# Designing a minibinder for a polymerase nucleotidyl transferase domain-containing protein

The target is a polymerase nucleotidyl transferase domain-containing protein.

Target sequence: MDKEGLRQFKGEVSKGHDISKLILFGSTARGRYNKESDVDLILVGNEFKDKSILKRPVDFYLEWNLDMPVDFICFTPEEFEEKSKHIGIVSEALKEGIEI

Starting binder sequence: MSKRDELASELTGDEIVTSVLRFIRDLLHEVVRNIRHYTDKDMEDAIDRLEENKDKIIDYLDNNDDDDIGDIKDDVREIFDRIFELAKQ

In silico complex, binder last:
């Protein structure tokens, strides 16, 4: 159910934003939900090239419409590719996450 | 405290920016979580808290001598302006 809501969210934000990937990671990606769990999302898109790290997630927090807490981590495609080459949350998200 | 907080720190490399990111994230969580349950009084209280929190962040930044403080303050003001517009709809 949450995956369908995530697909709808991706579709809606993609209308006004240059987003190429939305990746669900963390415990929620492994299919373990409870009402206290944060939804951990990576957004990848070219629009972040012109935004400071502070401003990157703001619009997406404001457009968030699911009834769960959310955390966004936002990368340009270049940053995402570079981070994927090292052990860390991006490589773990590529390994265990679900691209929406 | 969370893995996500650690990653935010890795992205910025600046503890001032990381602290501001975390504060703004927590504030946006509160707004998003509560928007469906707002009464007129809850909205007024939320706007008052938003203004107070903006002032706290700006004061925090003013007490630091980082070279990029001006740009960071401008970003913070812009973020809060957007939040205020949504809260007043």
């Amino acid at each position: 159910m949450d995956k369908e809501g995530l697909r709808q969210f991706k579709g809606e934000v993609s209308k006004g934003h240059d987003i190429s990937k939305l990746i669900l990671f963390g415990s929620t990606a492994r299919g373990r939900y409870n009402k206290e769990s944060d939804v951990d999302l990576i957004l990848v898109g070219n629009e972040f090239k012109d935004k400071s790290i502070l401003k990157r997630p703001v619009d997406f927090y404001l457009e968030w419409n699911l009834d769960m807490p959310v955390d966004f981590i936002c990368f340009t495609p270049e940053e995402f590719e570079e981070k994927s080459k090292h052990i860390g949350i991006v490589s773990e998200a590529l390994k265990e996450g679900i691209e929406i | 405290m969370s893995k996500r907080d650690e990653l935010a720190s890795e992205l910025t490399g600046d503890e001032i920016v990381t602290s501001v990111l975390r504060f703004i994230r927590d504030l946006l969580h509160e707004v998003v979580r509560n928007i469906r349950h707002y009464t007129d009084k809850d909205m007024e209280d939320a706007i008052d808290r938003l203004e107070e929190n903006k002032d706290k962040i700006i004061d925090y930044l003013d007490n630091n001598d980082d070279d990029d403080i001006g740009d960071i303050k401008d970003d913070v003001r812009e973020i809060f302006d957007r939040i205020f517009e949504l809260a007043k709809q």

All structures here are computer models, and every effect on binding is predicted from them rather than measured.

## 1. Leu21→Phe, Leu28→Trp and Glu78→Pro

The starting binder is our first working design. Its Leu21 rests on target Leu54, its Leu28 on target Val58, Tyr61 and Leu62, and its Glu78 forms a salt bridge with target Lys55. Do these mutations undermine what the design is predicted to do well?

Yes, severely, and no reliable bound pose emerges. Proline may disrupt helix 4 while removing a charge pair, and tryptophan may crowd its site, but the effects cannot be separated.

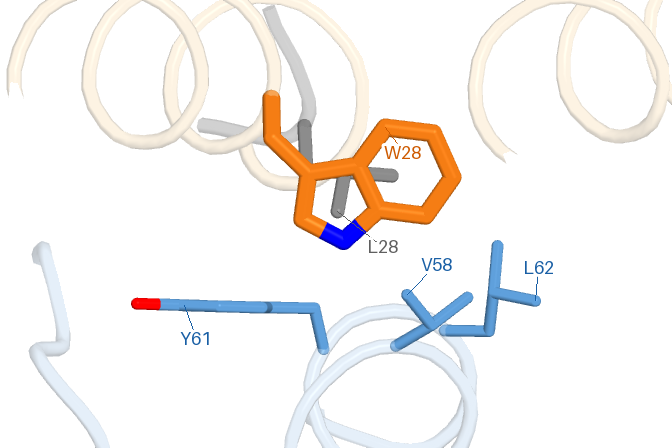
Leu28→Trp beside target Val58, Tyr61 and Leu62, with the old side chain gray, the new one orange and target residues blue. Throughout, dashed lines are the polar contacts of just the one model drawn; the discussion ignores those that don't recur across predictions.

## 2. Lys3→Thr, Glu10→His, Leu11→Met and Val76→Pro

Binder Leu11 sits against target Ile53 and Phe75, while Lys3, Glu10 and Val76 only graze target Ile89, Lys83 and Leu54, respectively. Is this mutant predicted to outperform the working design?

No, it falls far short, with no trustworthy pose. Proline in helix 4 is again a suspect, since it cannot donate the backbone hydrogen bond a helix needs.

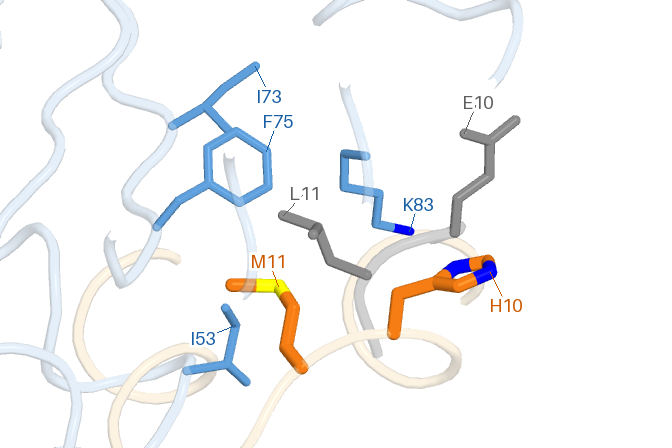
Leu11→Met and Glu10→His, overlaid on the working design's pose near target Ile53, Ile73, Phe75 and Lys83.

## 3. Arg4→Lys, Leu28→Val, Ile72→Gly and Glu78→Tyr

Binder Arg4 pairs with target Asp38 and Asp71. Leu28 and Glu78 hold the contacts described above, and Ile72 brushes target Leu54. Is this set favourable or unfavourable for predicted binding?

Strongly unfavourable, and the complex cannot be modelled with confidence. Glycine may loosen helix 4, valine has less reach than leucine, and tyrosine lacks the charge to pair with target Lys55. Any of these could contribute.

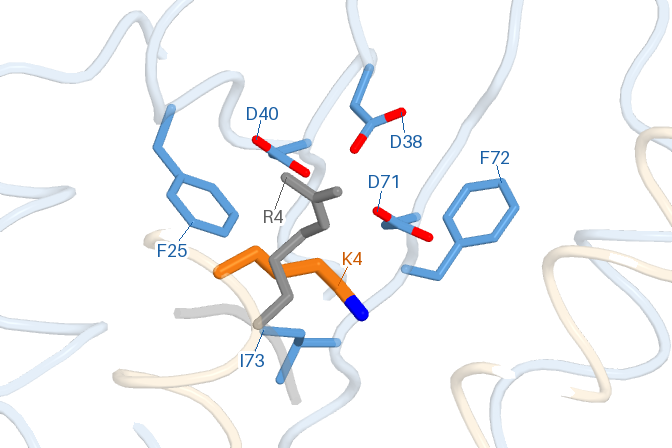
Arg4→Lys near target Asp38, Asp40 and Asp71.

## 4. Glu10→Met, Arg36→Ile and Asp75→Tyr

Binder Glu10 lies at the interface's edge, and loop residue Arg36 has no steady partner. Asp75 hydrogen-bonds to target Ser52, leans on Leu54 and forms a salt bridge with Lys55. What happens to predicted binding with these mutations?

It drops sharply, again without a dependable pose. Asp75 had the most to lose, as a bulky neutral ring is unlikely to reproduce its polar contacts, though it was not changed alone.

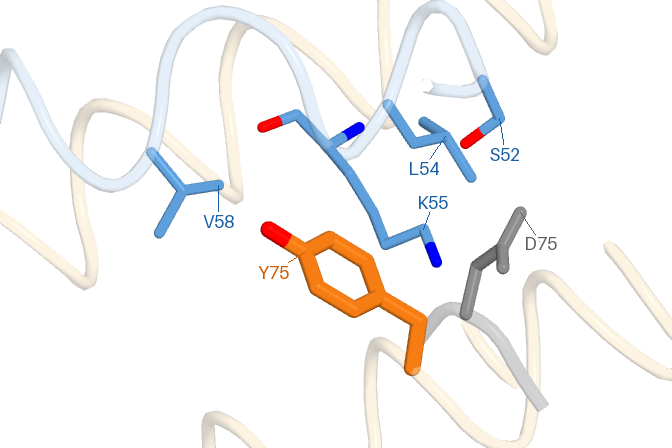
Asp75→Tyr, overlaid on the working design's pose near target Ser52, Leu54, Lys55 and Val58.

## 5. Val32→Ser

Binder Val32, in helix 2, lightly touches target Tyr61 and Trp64. Is serine predicted to be a help, a hindrance or neither?

Neither, really, so the working design stays. Serine skims the same two rings, suggesting that this peripheral position does not need a hydrophobic side chain.

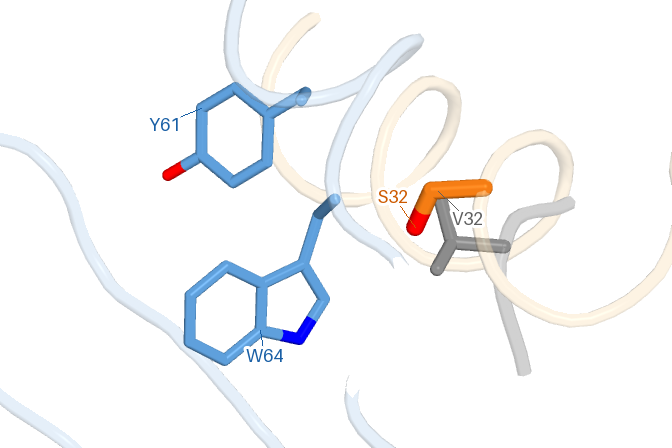
Val32→Ser beside target Tyr61 and Trp64.

## 6. Ile58→Phe

Binder Ile58 lies in helix 3 and makes no lasting contact with the target. Is the phenylalanine mutant a stronger predicted binder?

Yes, much stronger, and it becomes the working design. Phe58 does not reach the target either, but contacts appear elsewhere: binder Leu7 with target Phe25, Ile24 with target Leu54, and Arg36 with the backbone of target Trp64. The ring may adjust the binder's internal packing and so position its binding helices better, although the contacts do not establish this.

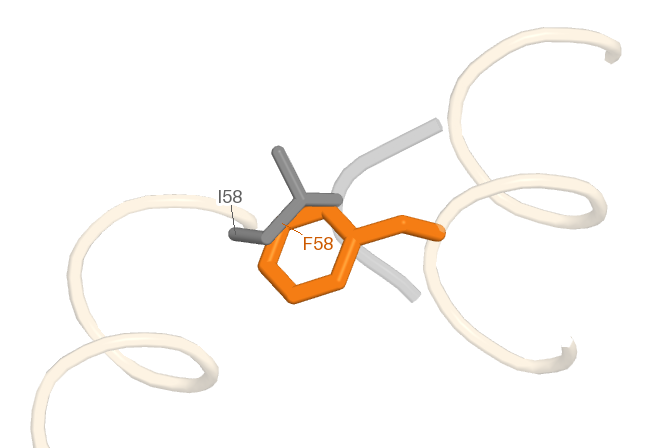
Ile58→Phe, with no target residue close enough to be drawn.

## 7. Leu11→Val, Val32→Ser and Arg36→Ile

In the working design, Leu11 contacts target Ile53 and Phe75, Val32 meets target Leu62, and Arg36 hydrogen-bonds to the backbone of target Trp64. Do these mutations undermine the predicted binding?

No, the mutant keeps pace, though it is not adopted. Val11 retains target Phe75 and trades Ile53 for Ile73, Ser32 makes only glancing contacts, and Ile36 loses the hydrogen bond. That bond therefore seems dispensable, and is unlikely to explain the previous gain alone.

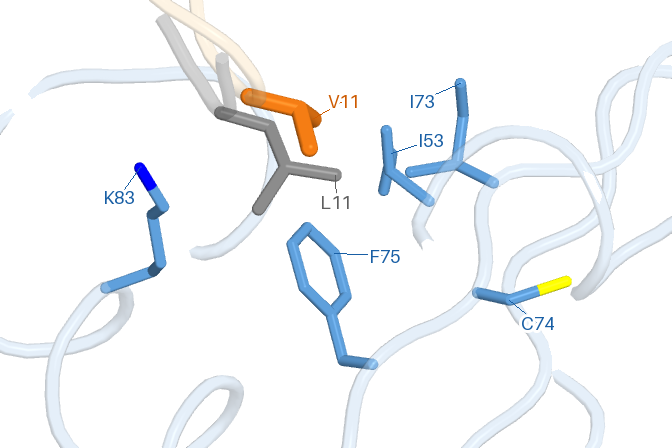
Leu11→Val near target Ile53, Ile73 and Phe75.

## 8. Arg4→Ala, Leu7→Ile, Arg25→Lys and Glu51→Lys

Binder Arg4 pairs with target Asp71, and Leu7 lies on target Phe25, Ile73 and Ile89. Arg25 bridges to target Asp38 and Asp71 and touches Tyr61 and the Val70 backbone. Glu51 has no target partner. Does this mutant outperform the working design in the predictions?

It does, and all four mutations carry forward. Ala4 nestles against target Phe25, Asp40, Asp71 and Ile73, while Ile7 adds target Val90. Lys25 keeps target Tyr61 and the Asp71 salt bridge, and Lys51 stays off the interface. A smaller residue at position 4 may let helix 1 settle closer, but the credit belongs to the group.

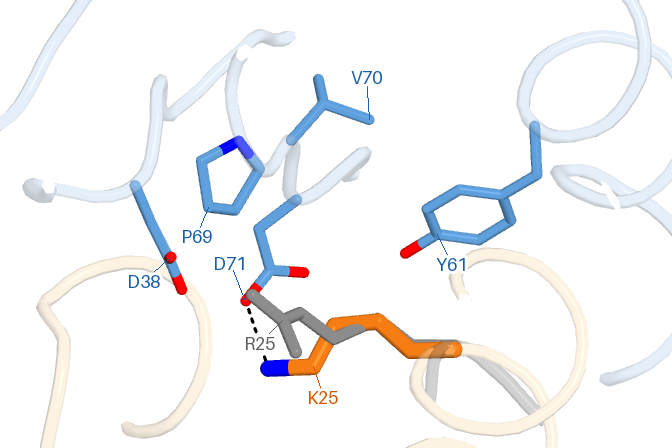
Arg25→Lys near target Asp38, Tyr61, Val70 and Asp71.

## 9. Leu11→Phe, Leu28→Gln and Arg82→Tyr

Binder Leu11 now touches target Phe75 and Lys83, and Leu28 covers target Val58, Tyr61 and Leu62. Arg82 pairs with target Asp59 and rests on Leu62. Are these mutations favourable or unfavourable in the model?

Very unfavourable. Phe11 meets target Ile53 and Phe75, Gln28 loses target Leu62, and Tyr82 offers target Asp59 a hydrogen bond in place of a salt bridge. Putting a polar amide on a hydrophobic patch and giving up a charge pair are both plausible costs.

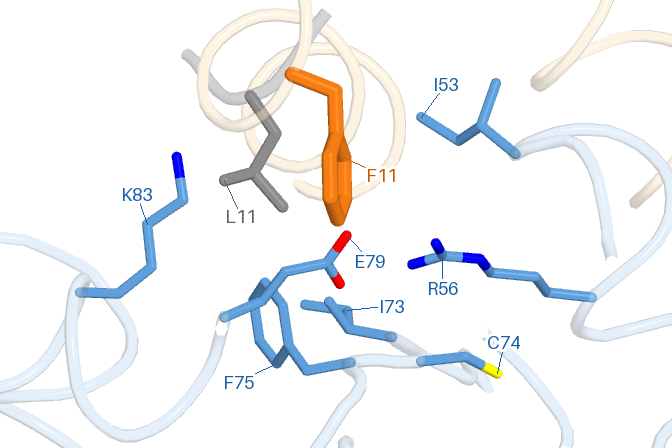
Leu11→Phe near target Ile53, Phe75, Glu79 and Lys83.

## 10. Leu21→Phe, His29→Ser and Val32→Ser

All three sit in binder helix 2. Leu21 contacts target Ile53 and Leu54, and Val32 contacts target Leu62. His29 lies against target Tyr61, Pro69 and Val70, hydrogen-bonding to the Val70 backbone. What happens to predicted binding?

It increases, and this mutant becomes the working design. Phe21 keeps both partners, while the serines hardly touch the target. In helix 1, Lys3 and Glu10 gain salt bridges to target Asp40 and Lys83, and Ile7 reaches target Phe75. The ring may cover the hydrophobic ridge better, though its effect is not isolated. Phe21 also appeared in the first mutant, so that loss more likely came from its companions.

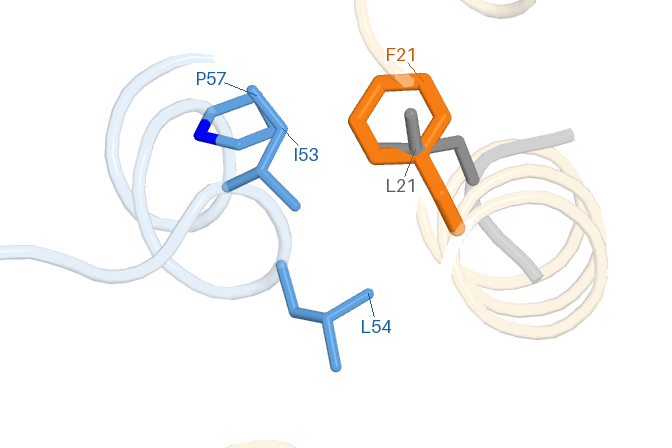
Leu21→Phe beside target Ile53, Leu54 and Pro57.

## 11. Glu10→Gln, Ile24→Arg, Arg36→Leu and Leu86→Gln

Binder Glu10 pairs with target Lys83, Ile24 grazes target Leu54, Arg36 rests on target Asn65, and Leu86 on target Leu62. Is this set a predicted help, a hindrance or neither?

A major hindrance. Gln10 loses the salt bridge, while Leu36 and Gln86 keep their neighbours. Arg24 hydrogen-bonds to the backbone of target Ile53 and Leu54, but those bonds may not repay the cost of burying a charge. Gln86 likewise brings a polar group to a greasy surface.

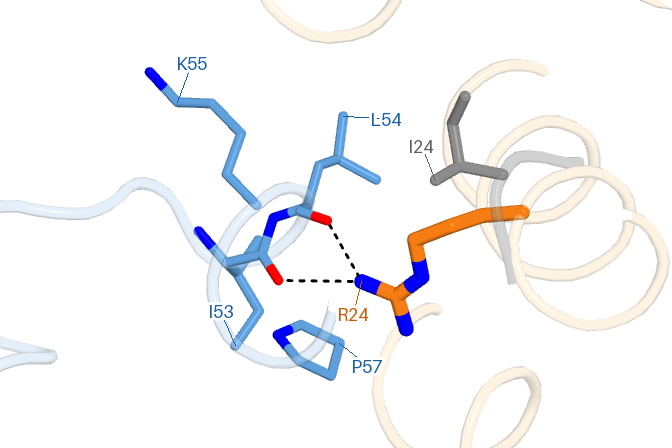
Ile24→Arg near target Ile53, Leu54, Lys55 and Pro57.

## 12. Ile7→Leu, Phe21→Tyr, Arg33→Phe and Glu78→Met

Binder Ile7 contacts target Ile73, Phe75 and Ile89, and Phe21 covers target Ile53 and Leu54. Arg33 has no steady partner, and Glu78 pairs with target Lys55. Is this mutant predicted to bind more strongly?

No, far more weakly. Leu7 loses target Ile73, Tyr21 keeps its partners, and Phe33 stays clear of the target. Met78 cannot form a salt bridge, and those made by binder Lys3 and Glu10 vanish too. The lost charge pairs may account for part of the drop.

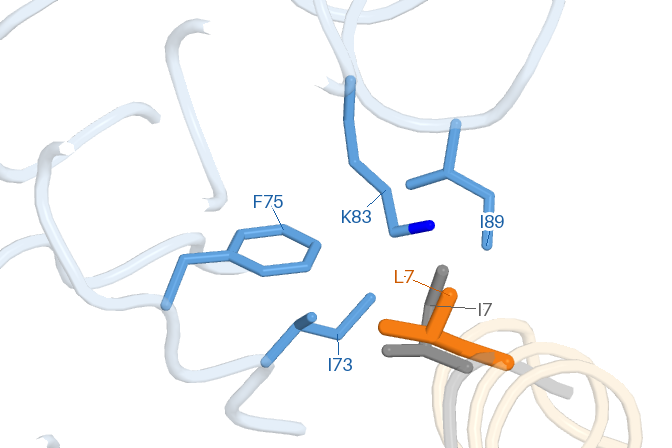
Ile7→Leu near target Ile73, Phe75, Lys83 and Ile89.

## 13. Glu6→Arg, Leu27→Ile and Ile72→Leu

Binder Glu6 and Ile72 just brush target Ile89 and Leu54, respectively, and Leu27 has no regular target contact. Do these mutations undermine the predicted binding?

Yes, badly. Arg6 and Ile27 make no steady contact, while Leu72 sits more firmly on target Leu54. Elsewhere, binder Leu11 gains contacts as Lys3, Thr12 and Lys25 lose some. This reshuffling does not clearly explain so large a loss.

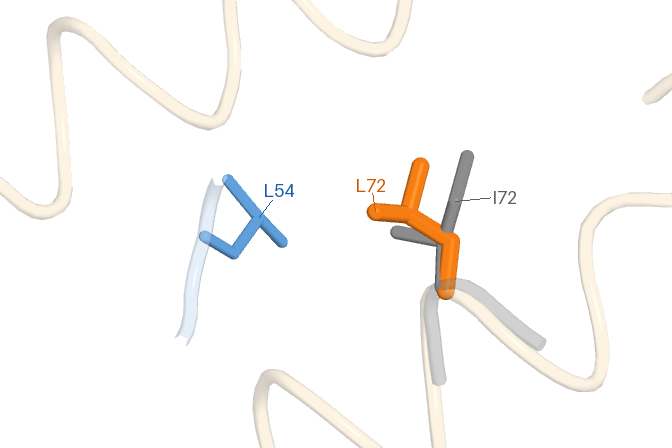
Ile72→Leu beside target Leu54.

## 14. Phe21→Trp, Ile24→Tyr, Glu78→Asp and Leu86→Tyr

Binder Phe21 lies on target Ile53 and Leu54, with Ile24 at the edge of Leu54. Glu78 pairs with target Lys55, and Leu86 meets target Leu62. Is this mutant expected to outperform the working design?

No, it does far worse. Trp21 loses target Ile53, although Asp78 keeps the salt bridge and Tyr24 and Tyr86 hydrogen-bond to the backbone of target Leu54 and Leu62. Helix 1 also sheds contacts, so the three enlarged side chains may be shifting the binder out of place.

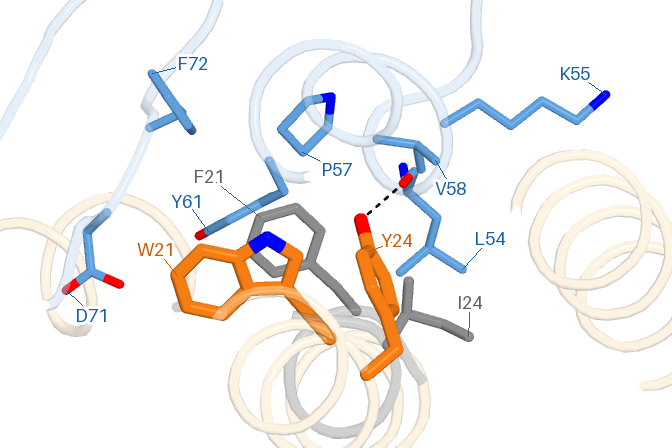
Phe21→Trp and Ile24→Tyr near target Leu54, Pro57, Val58 and Tyr61.

## 15. Ser2→Asn, Leu27→Ile and Asp42→Glu

Binder Ser2 hydrogen-bonds to target Asp71, while Leu27 and Asp42 are off the interface. Are these mutations favourable or unfavourable for predicted binding?

Neither, and the working design stands. Asn2 preserves the hydrogen bond, and the other two remain out of contact. Binder Lys3 loses its salt bridge with target Asp40 at no evident cost. Since Ile27 is tolerated here, Arg6 or Leu72 is the likelier source of the loss in mutant 13.

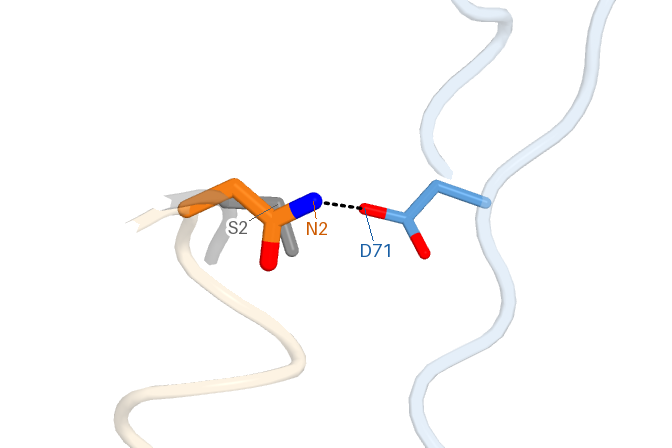
Ser2→Asn beside target Asp71.

## 16. Val17→Ala

Binder Val17, in helix 2, presses against target Leu54. What happens to predicted binding when it becomes alanine?

It falls steeply. Ala17 scarcely reaches target Leu54, so removing two methyl groups probably leaves a gap in the hydrophobic packing around it. With only one mutation, the loss can be assigned to this position.

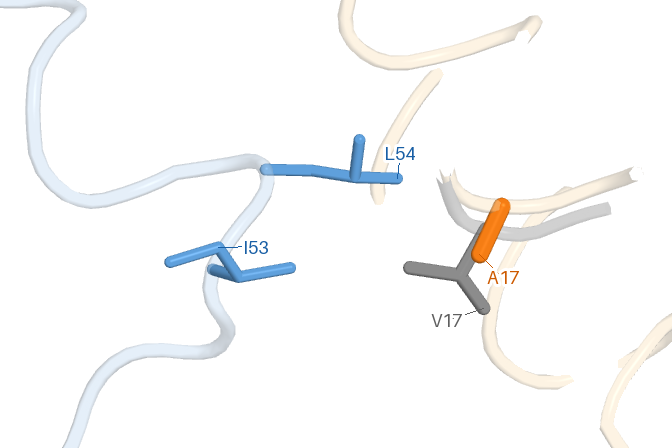
Val17→Ala beside target Ile53 and Leu54.

## What this target wants from a binder

The best design is mutant 10, which carries Arg4→Ala, Leu7→Ile, Leu21→Phe, Arg25→Lys, His29→Ser, Val32→Ser, Glu51→Lys and Ile58→Phe. It is predicted to bind far better than the starting design, with a confidently modelled interface.

Final binder sequence: MSKADEIASELTGDEIVTSVFRFIKDLLSEVSRNIRHYTDKDMEDAIDRLKENKDKIFDYLDNNDDDDIGDIKDDVREIFDRIFELAKQ

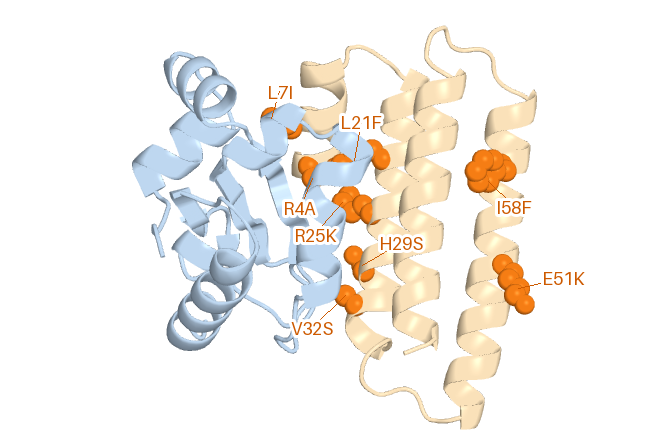
The final complex, with the target pale blue, the binder pale orange and side chains that differ from the start shown as orange spheres.

The predictions favour close hydrophobic cover along the target helix running from Ile53 to Leu62. Binder Val17, Val20, Phe21 and Ile79 surround target Leu54, Leu28 spans target Val58, Tyr61 and Leu62, and Leu86 adds to the cover of Leu62. On a second patch, binder Ile7 meets target Ile73, Phe75 and Ile89.

Around these patches, the favoured design matches charges. Binder Asp75 and Glu78 face target Lys55, Glu10 faces target Lys83, Arg82 faces target Asp59, and Lys25 faces target Asp71. Small residues are accepted at binder positions 4, 29 and 32, and phenylalanine at 58 helps without touching the target.

The clearest thing to avoid is shrinking Val17 to alanine. Evidence from combined mutations also argues against proline or glycine in helix 4, polar or bulkier replacements at binder positions 24, 28 and 86, and removing the charges at 75, 78 and 82. Extra hydrogen bonds did not rescue the predicted binding of mutants that disturbed these hydrophobic sites.